The target is a nucleotidyltransferase domain-containing protein from Geoalkalibacter, possibly a single domain of it. The site spans its N-terminal stretch, strands further along the chain, and neighbouring helices and loops.

Target sequence: MKPILERSRPSVSVVDFSREQLMARLRALLGGEILVSAWLIGSCARGDAKPWSDIDLILVRETDLPFVERPRLFPCLDEMGVPVDLLVYTPEEFSALENHPTSFWRQAQKERLRLI

The starting design is a 73-residue minibinder that the modelling cannot place reliably on the target: QRELYLSREDYRDLFESFREHLVRELGISEDDIAPRIFFRDLGGRDLRFYYFNLATGRNKTVDVRVRGPFPLQ

Backbone model:
């Protein structure tokens, strides 16, 4: 018998925080993690987030995990209370994108705010 | 509540239900959902799923609540 799934709403919204408060909380949660750098991107970084917006992050660290598994490295972010979408790159991958950006990466470069 | 990396066969019905949730409730095209999907047990019948959207190239997090028979322990 297949389970029935329904949307679970977060108890808080990104719009309950100023951008500065949001960044401070993210820095506090990430402060104990192994990271080369961390960046806020997307609607929260632009300042046009909606009540239902996710938090979008770029994180840079060494890892042997496949790209789609890397969010597992950061369970600390569960404490945000809002879904956090993670793009985790190795330093080599990050450097390659800095040198040869895709369309997505160019947009990220324009809007990103440094957390770590 | 510990994060669990479950075999596909152990939770096949749960993963099928999640794919259906993405398509029907969130409007995601079936073709845009990468095959490797993971979840974490948040307790209280809530699960956090992680999937990769092939159209956007992004890892996505989706929180769901399970109704009816609970597939974990």
């Amino acid at each position: 018998m297949k389970p029935i799934l329904e949307r679970s709403r977060p108890s808080v919204s990104v719009v309950d925080f100023s951008r500065e408060q949001l960044m401070a909380r993210l820095r506090a949660l990430l402060g104990g993690e192994i990271l080369v750098s961390a960046w806020l991107i997307g609607s929260c970084a632009r300042g046009d987030a909606k009540p239902w917006s996710d938090i979008d992050l770029i994180l840079v660290r060494e890892t042997d995990l496949p790209f789609v598994e890397r969010p597992r490295l950061f369970p600390c972010l569960d404490e945000m209370g809002v879904p956090v979408d993670l793009l985790v790159y190795t330093p080599e991958e990050f450097s390659a994108l800095e040198n040869h950006p895709t369309s997505f990466w160019r947009q990220a470069q324009k809007e990103r705010l440094r957390l770590i | 509540q510990r994060e669990l990396y479950l075999s596909r066969e152990d939770y096949r019905d749960l993963f099928e239900s999640f794919r259906e949730h993405l398509v029907r409730e969130l409007g995601i095209s079936e073709d845009d959902i990468a095959p490797r999907i993971f979840f974490r047990d948040l307790g209280g019948r809530d699960l956090r799923f992680y999937y990769f959207n092939l159209a956007t190239g992004r890892n996505k997090t989706v929180d769901v609540r399970v109704r009816g028979p609970f597939p974990l322990q």

All structures and outcomes here are computed, so statements about binding describe predicted interface quality, untested by experiment.

What happens when lysine 60, in the binder's fourth strand, is changed to asparagine? Predicted binding is essentially unchanged. Neither version docks convincingly, so the lost charge cannot be linked to any contact.

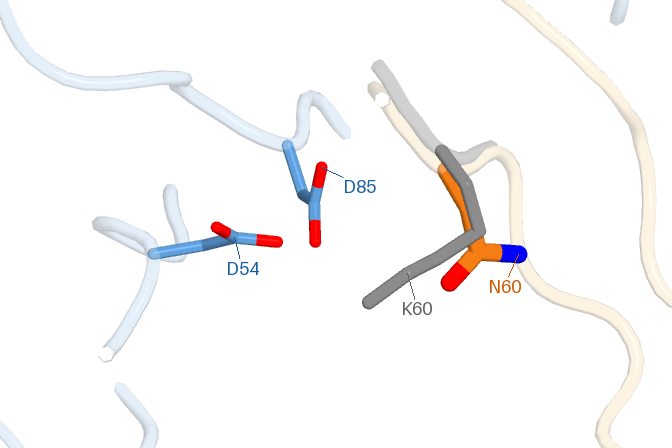
Lysine 60 to asparagine near target Asp54 and Asp85, with the old side chain gray, the new one orange and target residues blue. The close-ups each come from a single predicted structure, whose polar contacts are dashed; the text counts only contacts that most of the models share.

And lysine 60 to arginine? Again, predicted binding holds level. The charge is preserved, but the binder's placement remains uncertain.

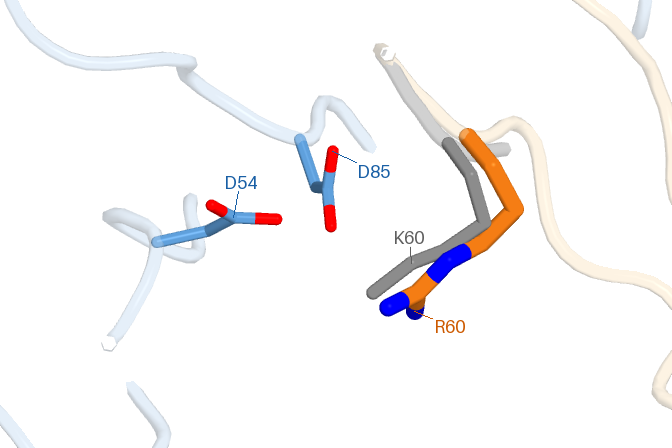
Lysine 60 to arginine, with target Asp54 and Asp85.

How does arginine 48 to tyrosine, in the third strand, fare? It is predicted to impair binding. A ring replaces a positive charge, but without a dependable pose, contacts cannot explain the decline.

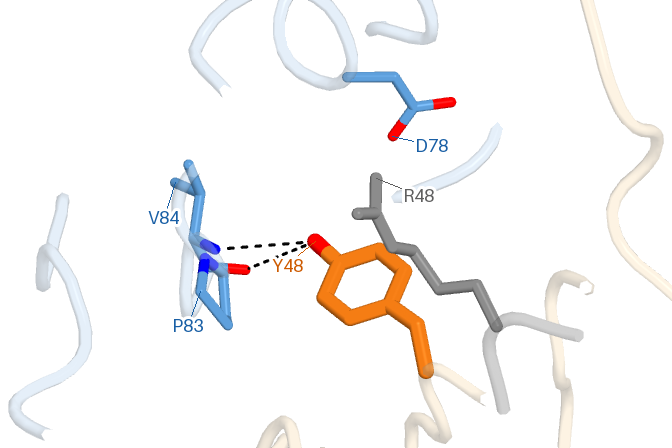
Arginine 48 to tyrosine, with target Asp78, Pro83 and Val84.

What about arginine 67 to tyrosine, in the fourth strand? Predicted binding stays about the same, and the mutant still lacks a settled position.

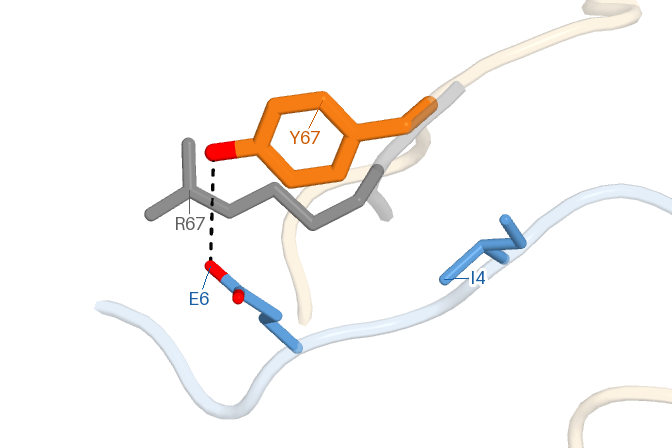
Arginine 67 to tyrosine, with target Ile4 and Glu6.

What follows from aspartate 13 to phenylalanine, in the first helix? The substitution is predicted to be neutral. The added hydrophobic surface yields no reliable pose, and the starting design remains the running best.

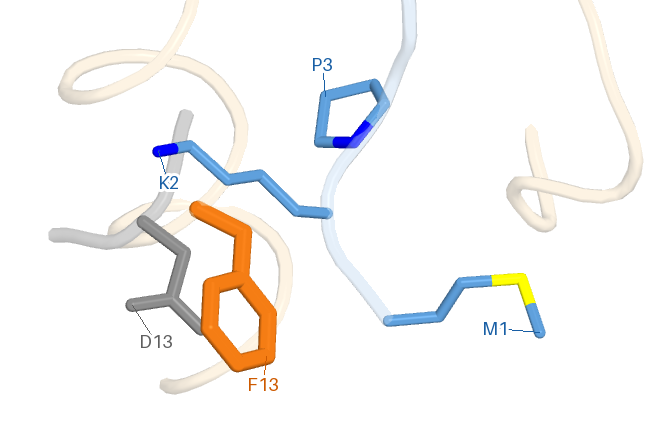
Aspartate 13 to phenylalanine, with target Met1, Lys2 and Pro3.

What does threonine 61 to alanine do in the fourth strand? It is predicted to improve binding, and the mutant becomes the running best. The binder now docks convincingly, with a backbone hydrogen bond from Ala61 to target Asp85. A smaller side chain may let the strand approach closely enough to make it.

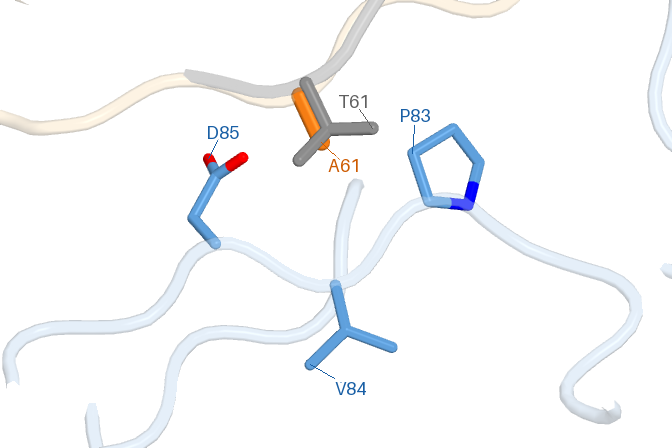
Threonine 61 to alanine, with target Pro83, Val84 and Asp85.

How does the binder take arginine 40 to glutamate, in its second strand? Predicted binding is much weaker. Arg40 hydrogen-bonds to the backbone of target Arg72, rests against Pro75 and Asp78, and forms a salt bridge with Asp78. Glutamate cannot donate that hydrogen bond and probably repels the aspartate, and the pose becomes unreliable.

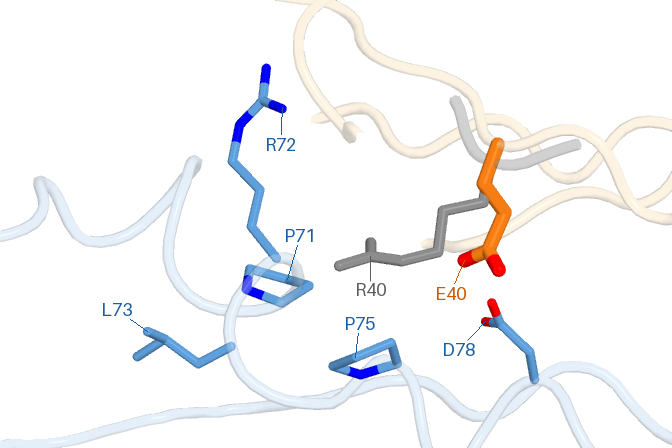
Arginine 40 to glutamate, overlaid on the earlier pose, with target Arg72, Pro75 and Asp78.

What is the effect of valine 64 to asparagine, in the fourth strand? It is predicted to impair binding severely. Val64 lies against target Leu5, whereas the mutant has no clear placement. A polar amide likely suits this hydrophobic contact poorly.

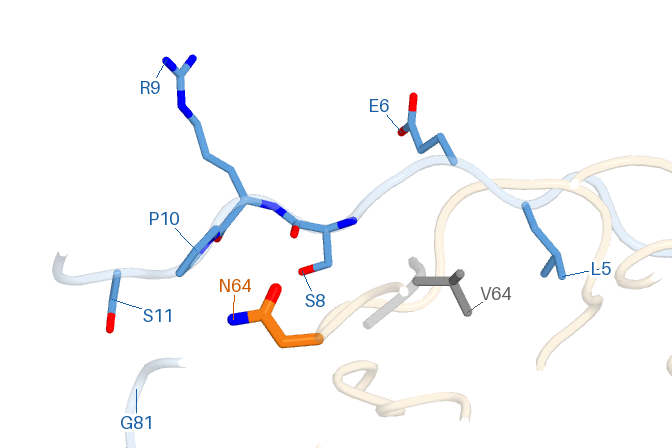
Valine 64 to asparagine, overlaid on the earlier pose, with target Leu5, Glu6 and Ser8.

What if serine 17 to tryptophan, in the first helix, joins alanine 61 to tyrosine and valine 66 to methionine? Predicted binding is far weaker, and docking becomes uncertain. In the running best, Ser17 hydrogen-bonds to the backbone of target Pro3 and touches Pro3 and Leu5, Val66 also meets Leu5, and Ala61 bonds to Asp85. Larger side chains may crowd these spots, though no single substitution can be blamed.

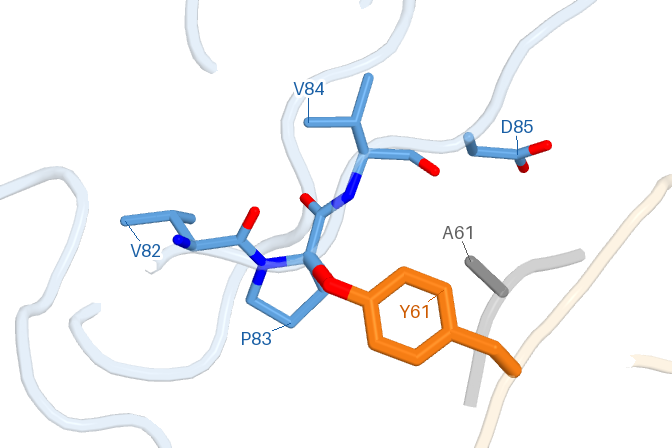
Alanine 61 to tyrosine, with target Pro83, Val84 and Asp85.

How does alanine 61 to arginine fare alongside two loop substitutions, arginine 36 to phenylalanine and phenylalanine 70 to isoleucine? The combination is predicted to impair binding. Beforehand, Arg36 contacts target Val68 and forms a salt bridge with Glu69, Phe70 touches Pro3, and Ala61 bonds to Asp85. The mutant has no trustworthy pose. Bulk at position 61 is again a suspect, but its effect is not isolated.

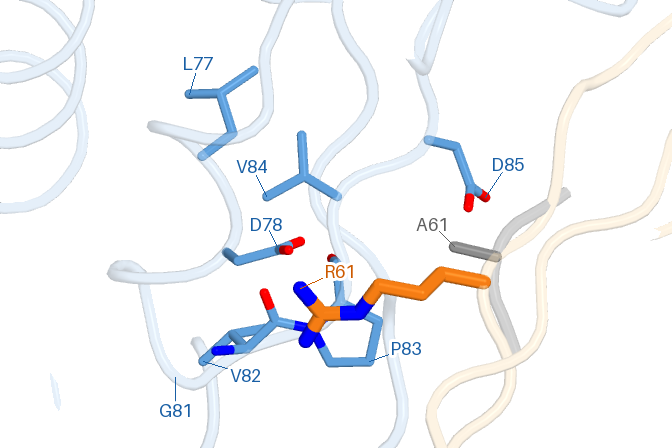
Alanine 61 to arginine, with target Asp78, Pro83 and Asp85.

What comes of tyrosine 50 to methionine, in the third strand? Predicted binding weakens sharply. Tyr50 sits against target Pro71, and with methionine the binder loses its defined position. Aromatic rings stack well on proline, which a flexible chain probably cannot match.

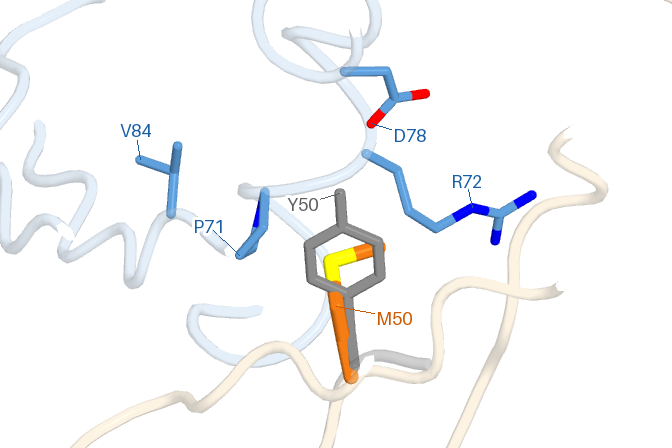
Tyrosine 50 to methionine, with target Pro71, Arg72 and Asp78.

And asparagine 59 to phenylalanine, in the fourth strand? This is predicted to impair binding greatly. Asn59 hydrogen-bonds to the backbones of target Phe67 and Leu86 while nestling against Phe67 and Pro71. Phenylalanine is bulkier and lacks the amide, which likely explains why no reliable pose remains.

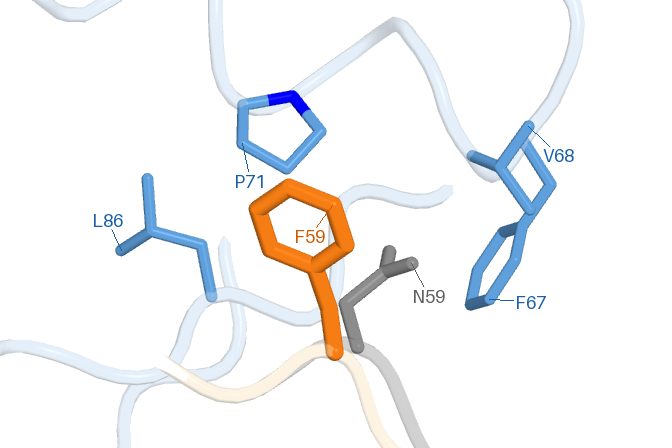
Asparagine 59 to phenylalanine, with target Phe67, Pro71 and Leu86.

What does arginine 36 to tyrosine do? Predicted binding is stronger, making this the running best. Tyr36 gives up the salt bridge to target Glu69 but stays against Val68 and Glu69, and it now touches and hydrogen-bonds to Arg72. Elsewhere, binder Glu16 gains a salt bridge to target Lys2. The hydroxyl may matter, although phenylalanine was never tried alone for comparison.

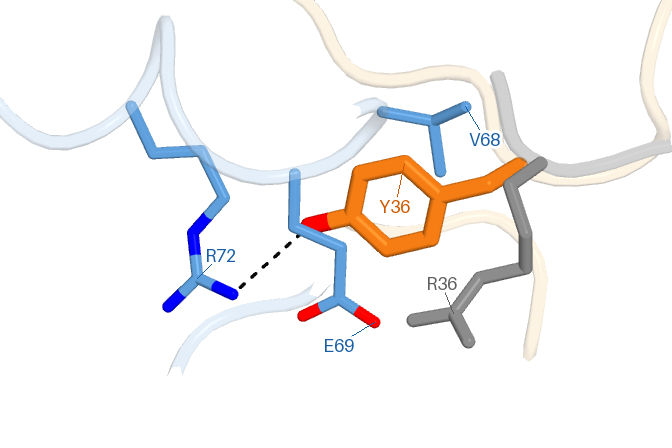
Arginine 36 to tyrosine, with target Val68, Glu69 and Arg72.

How about phenylalanine 70 to tryptophan? It is predicted to improve binding and is carried forward. In these models neither ring touches the target consistently, so contacts do not explain the gain.

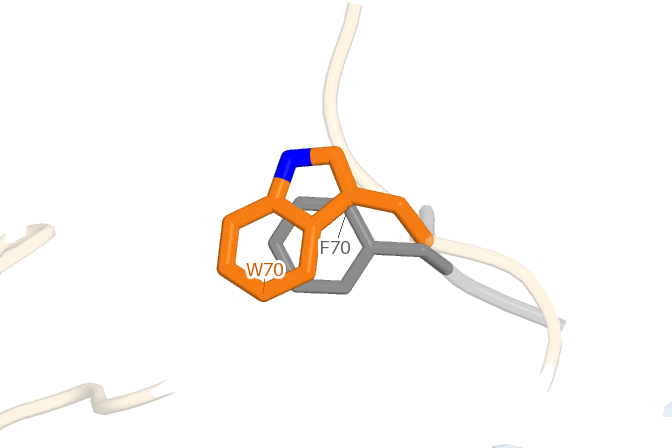
Phenylalanine 70 to tryptophan, with no target residue close enough to draw.

What results from glutamate 16 to methionine, in the first helix? Predicted binding hardly moves, and the running best stands. Glu16 leans on target Lys2, while methionine only grazes it, suggesting that this contact contributes little.

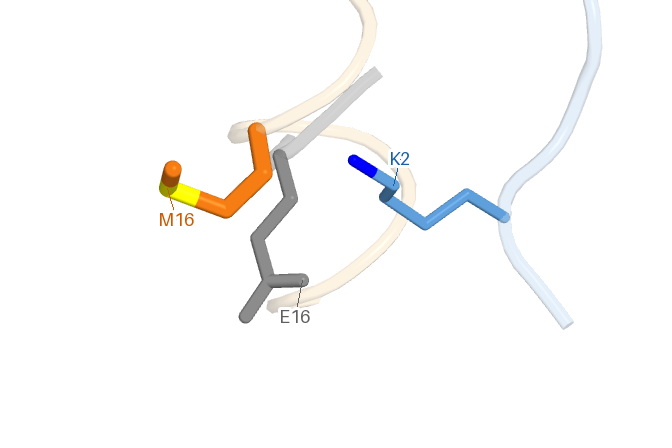
Glutamate 16 to methionine, with target Lys2.

What happens with aspartate 63 to serine, in the fourth strand? Predicted binding is comparable, so aspartate stays. The main-chain hydrogen bond to target Ser8 survives, as it needs no particular side chain. Binder positions 61 and 63 both lose contact with target Pro83, perhaps offset by a new hydrogen bond from binder Arg48 to the backbone of target Asp78.

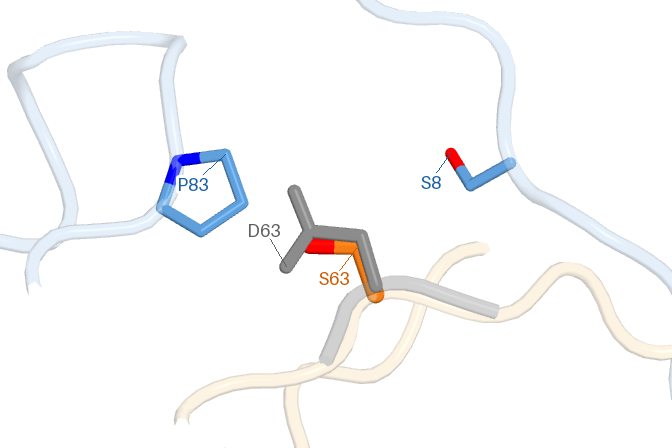
Aspartate 63 to serine, with target Ser8 and Pro83.

Where does lysine 60 to serine lead? It is predicted to impair binding. Lys60 lies along target Asp85 and forms a salt bridge with it, whereas serine scarcely reaches it. Binder Ser17 gains contact with target Pro3, apparently without compensating. The lost charge pair probably matters now that the binder is docked, which it was not when asparagine proved neutral.

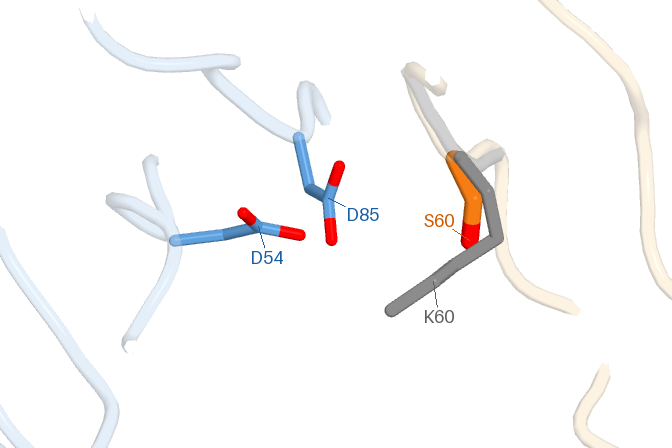
Lysine 60 to serine, with target Asp54 and Asp85.

What do leucine 26 to glutamate in the first helix, phenylalanine 52 to tyrosine in the third strand, and arginine 67 to leucine do together? Predicted binding is stronger, and all three are kept. Leu26 only brushes target Arg7, but Glu26 forms a salt bridge with it, and binder His21 now meets Arg7 too. Tyr52 preserves the contacts with target Phe67 and Val68. Leu67 loses a salt bridge to target Glu6 but still touches Ile4 and Glu6 and keeps the main-chain bond to Ile4. The new charge pair is a plausible contributor, though the credit cannot be divided.

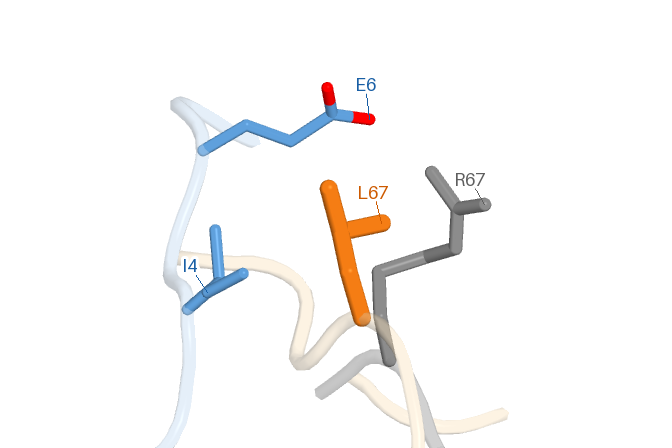
Arginine 67 to leucine, with target Ile4 and Glu6.

This last mutant is the best overall, with a confidently modelled interface and far stronger predicted binding than the start. It carries Glu26, Tyr36, Tyr52, Ala61, Leu67 and Trp70.

Final sequence: QRELYLSREDYRDLFESFREHLVREEGISEDDIAPYIFFRDLGGRDLRFYYYNLATGRNKAVDVRVLGPWPLQ

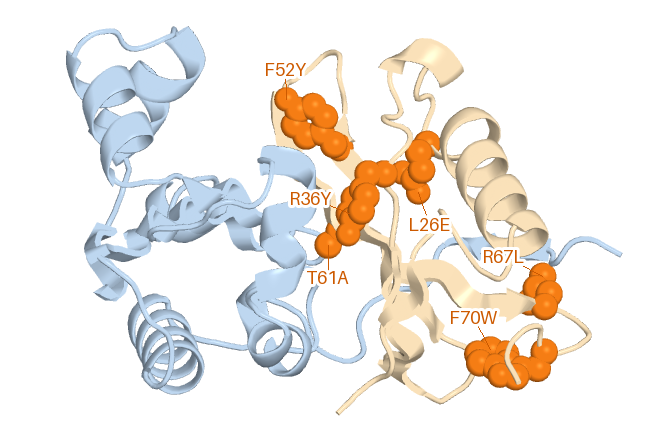
The final complex, with the target pale blue, the binder pale orange and side chains that differ from the start as orange spheres.

For this target, the predictions favor a binder strand whose positions 63, 65 and 67 pair through the backbone with target Ser8, Glu6 and Ile4. That strand does best with a small alanine at 61, a hydrophobic valine at 64 against target Leu5, and an asparagine at 59 bonding to the target backbone.

They also favor aromatic side chains on the target's helical patch, with binder Tyr50 at Pro71 and Tyr36 at Val68, Glu69 and Arg72. Positive charges at binder positions 40 and 60 suit target Asp78 and Asp85, and Arg48 also pairs with Asp78 in the final model. Binder Glu26 opposite target Arg7 is promising but untested alone, while Trp70 helps for reasons the contacts do not show.

The changes to avoid are an acid at binder position 40, a polar residue at 64, loss of the ring at 50, a ring at 48 or 59, a short neutral side chain at 60 and, less certainly, bulk at 61.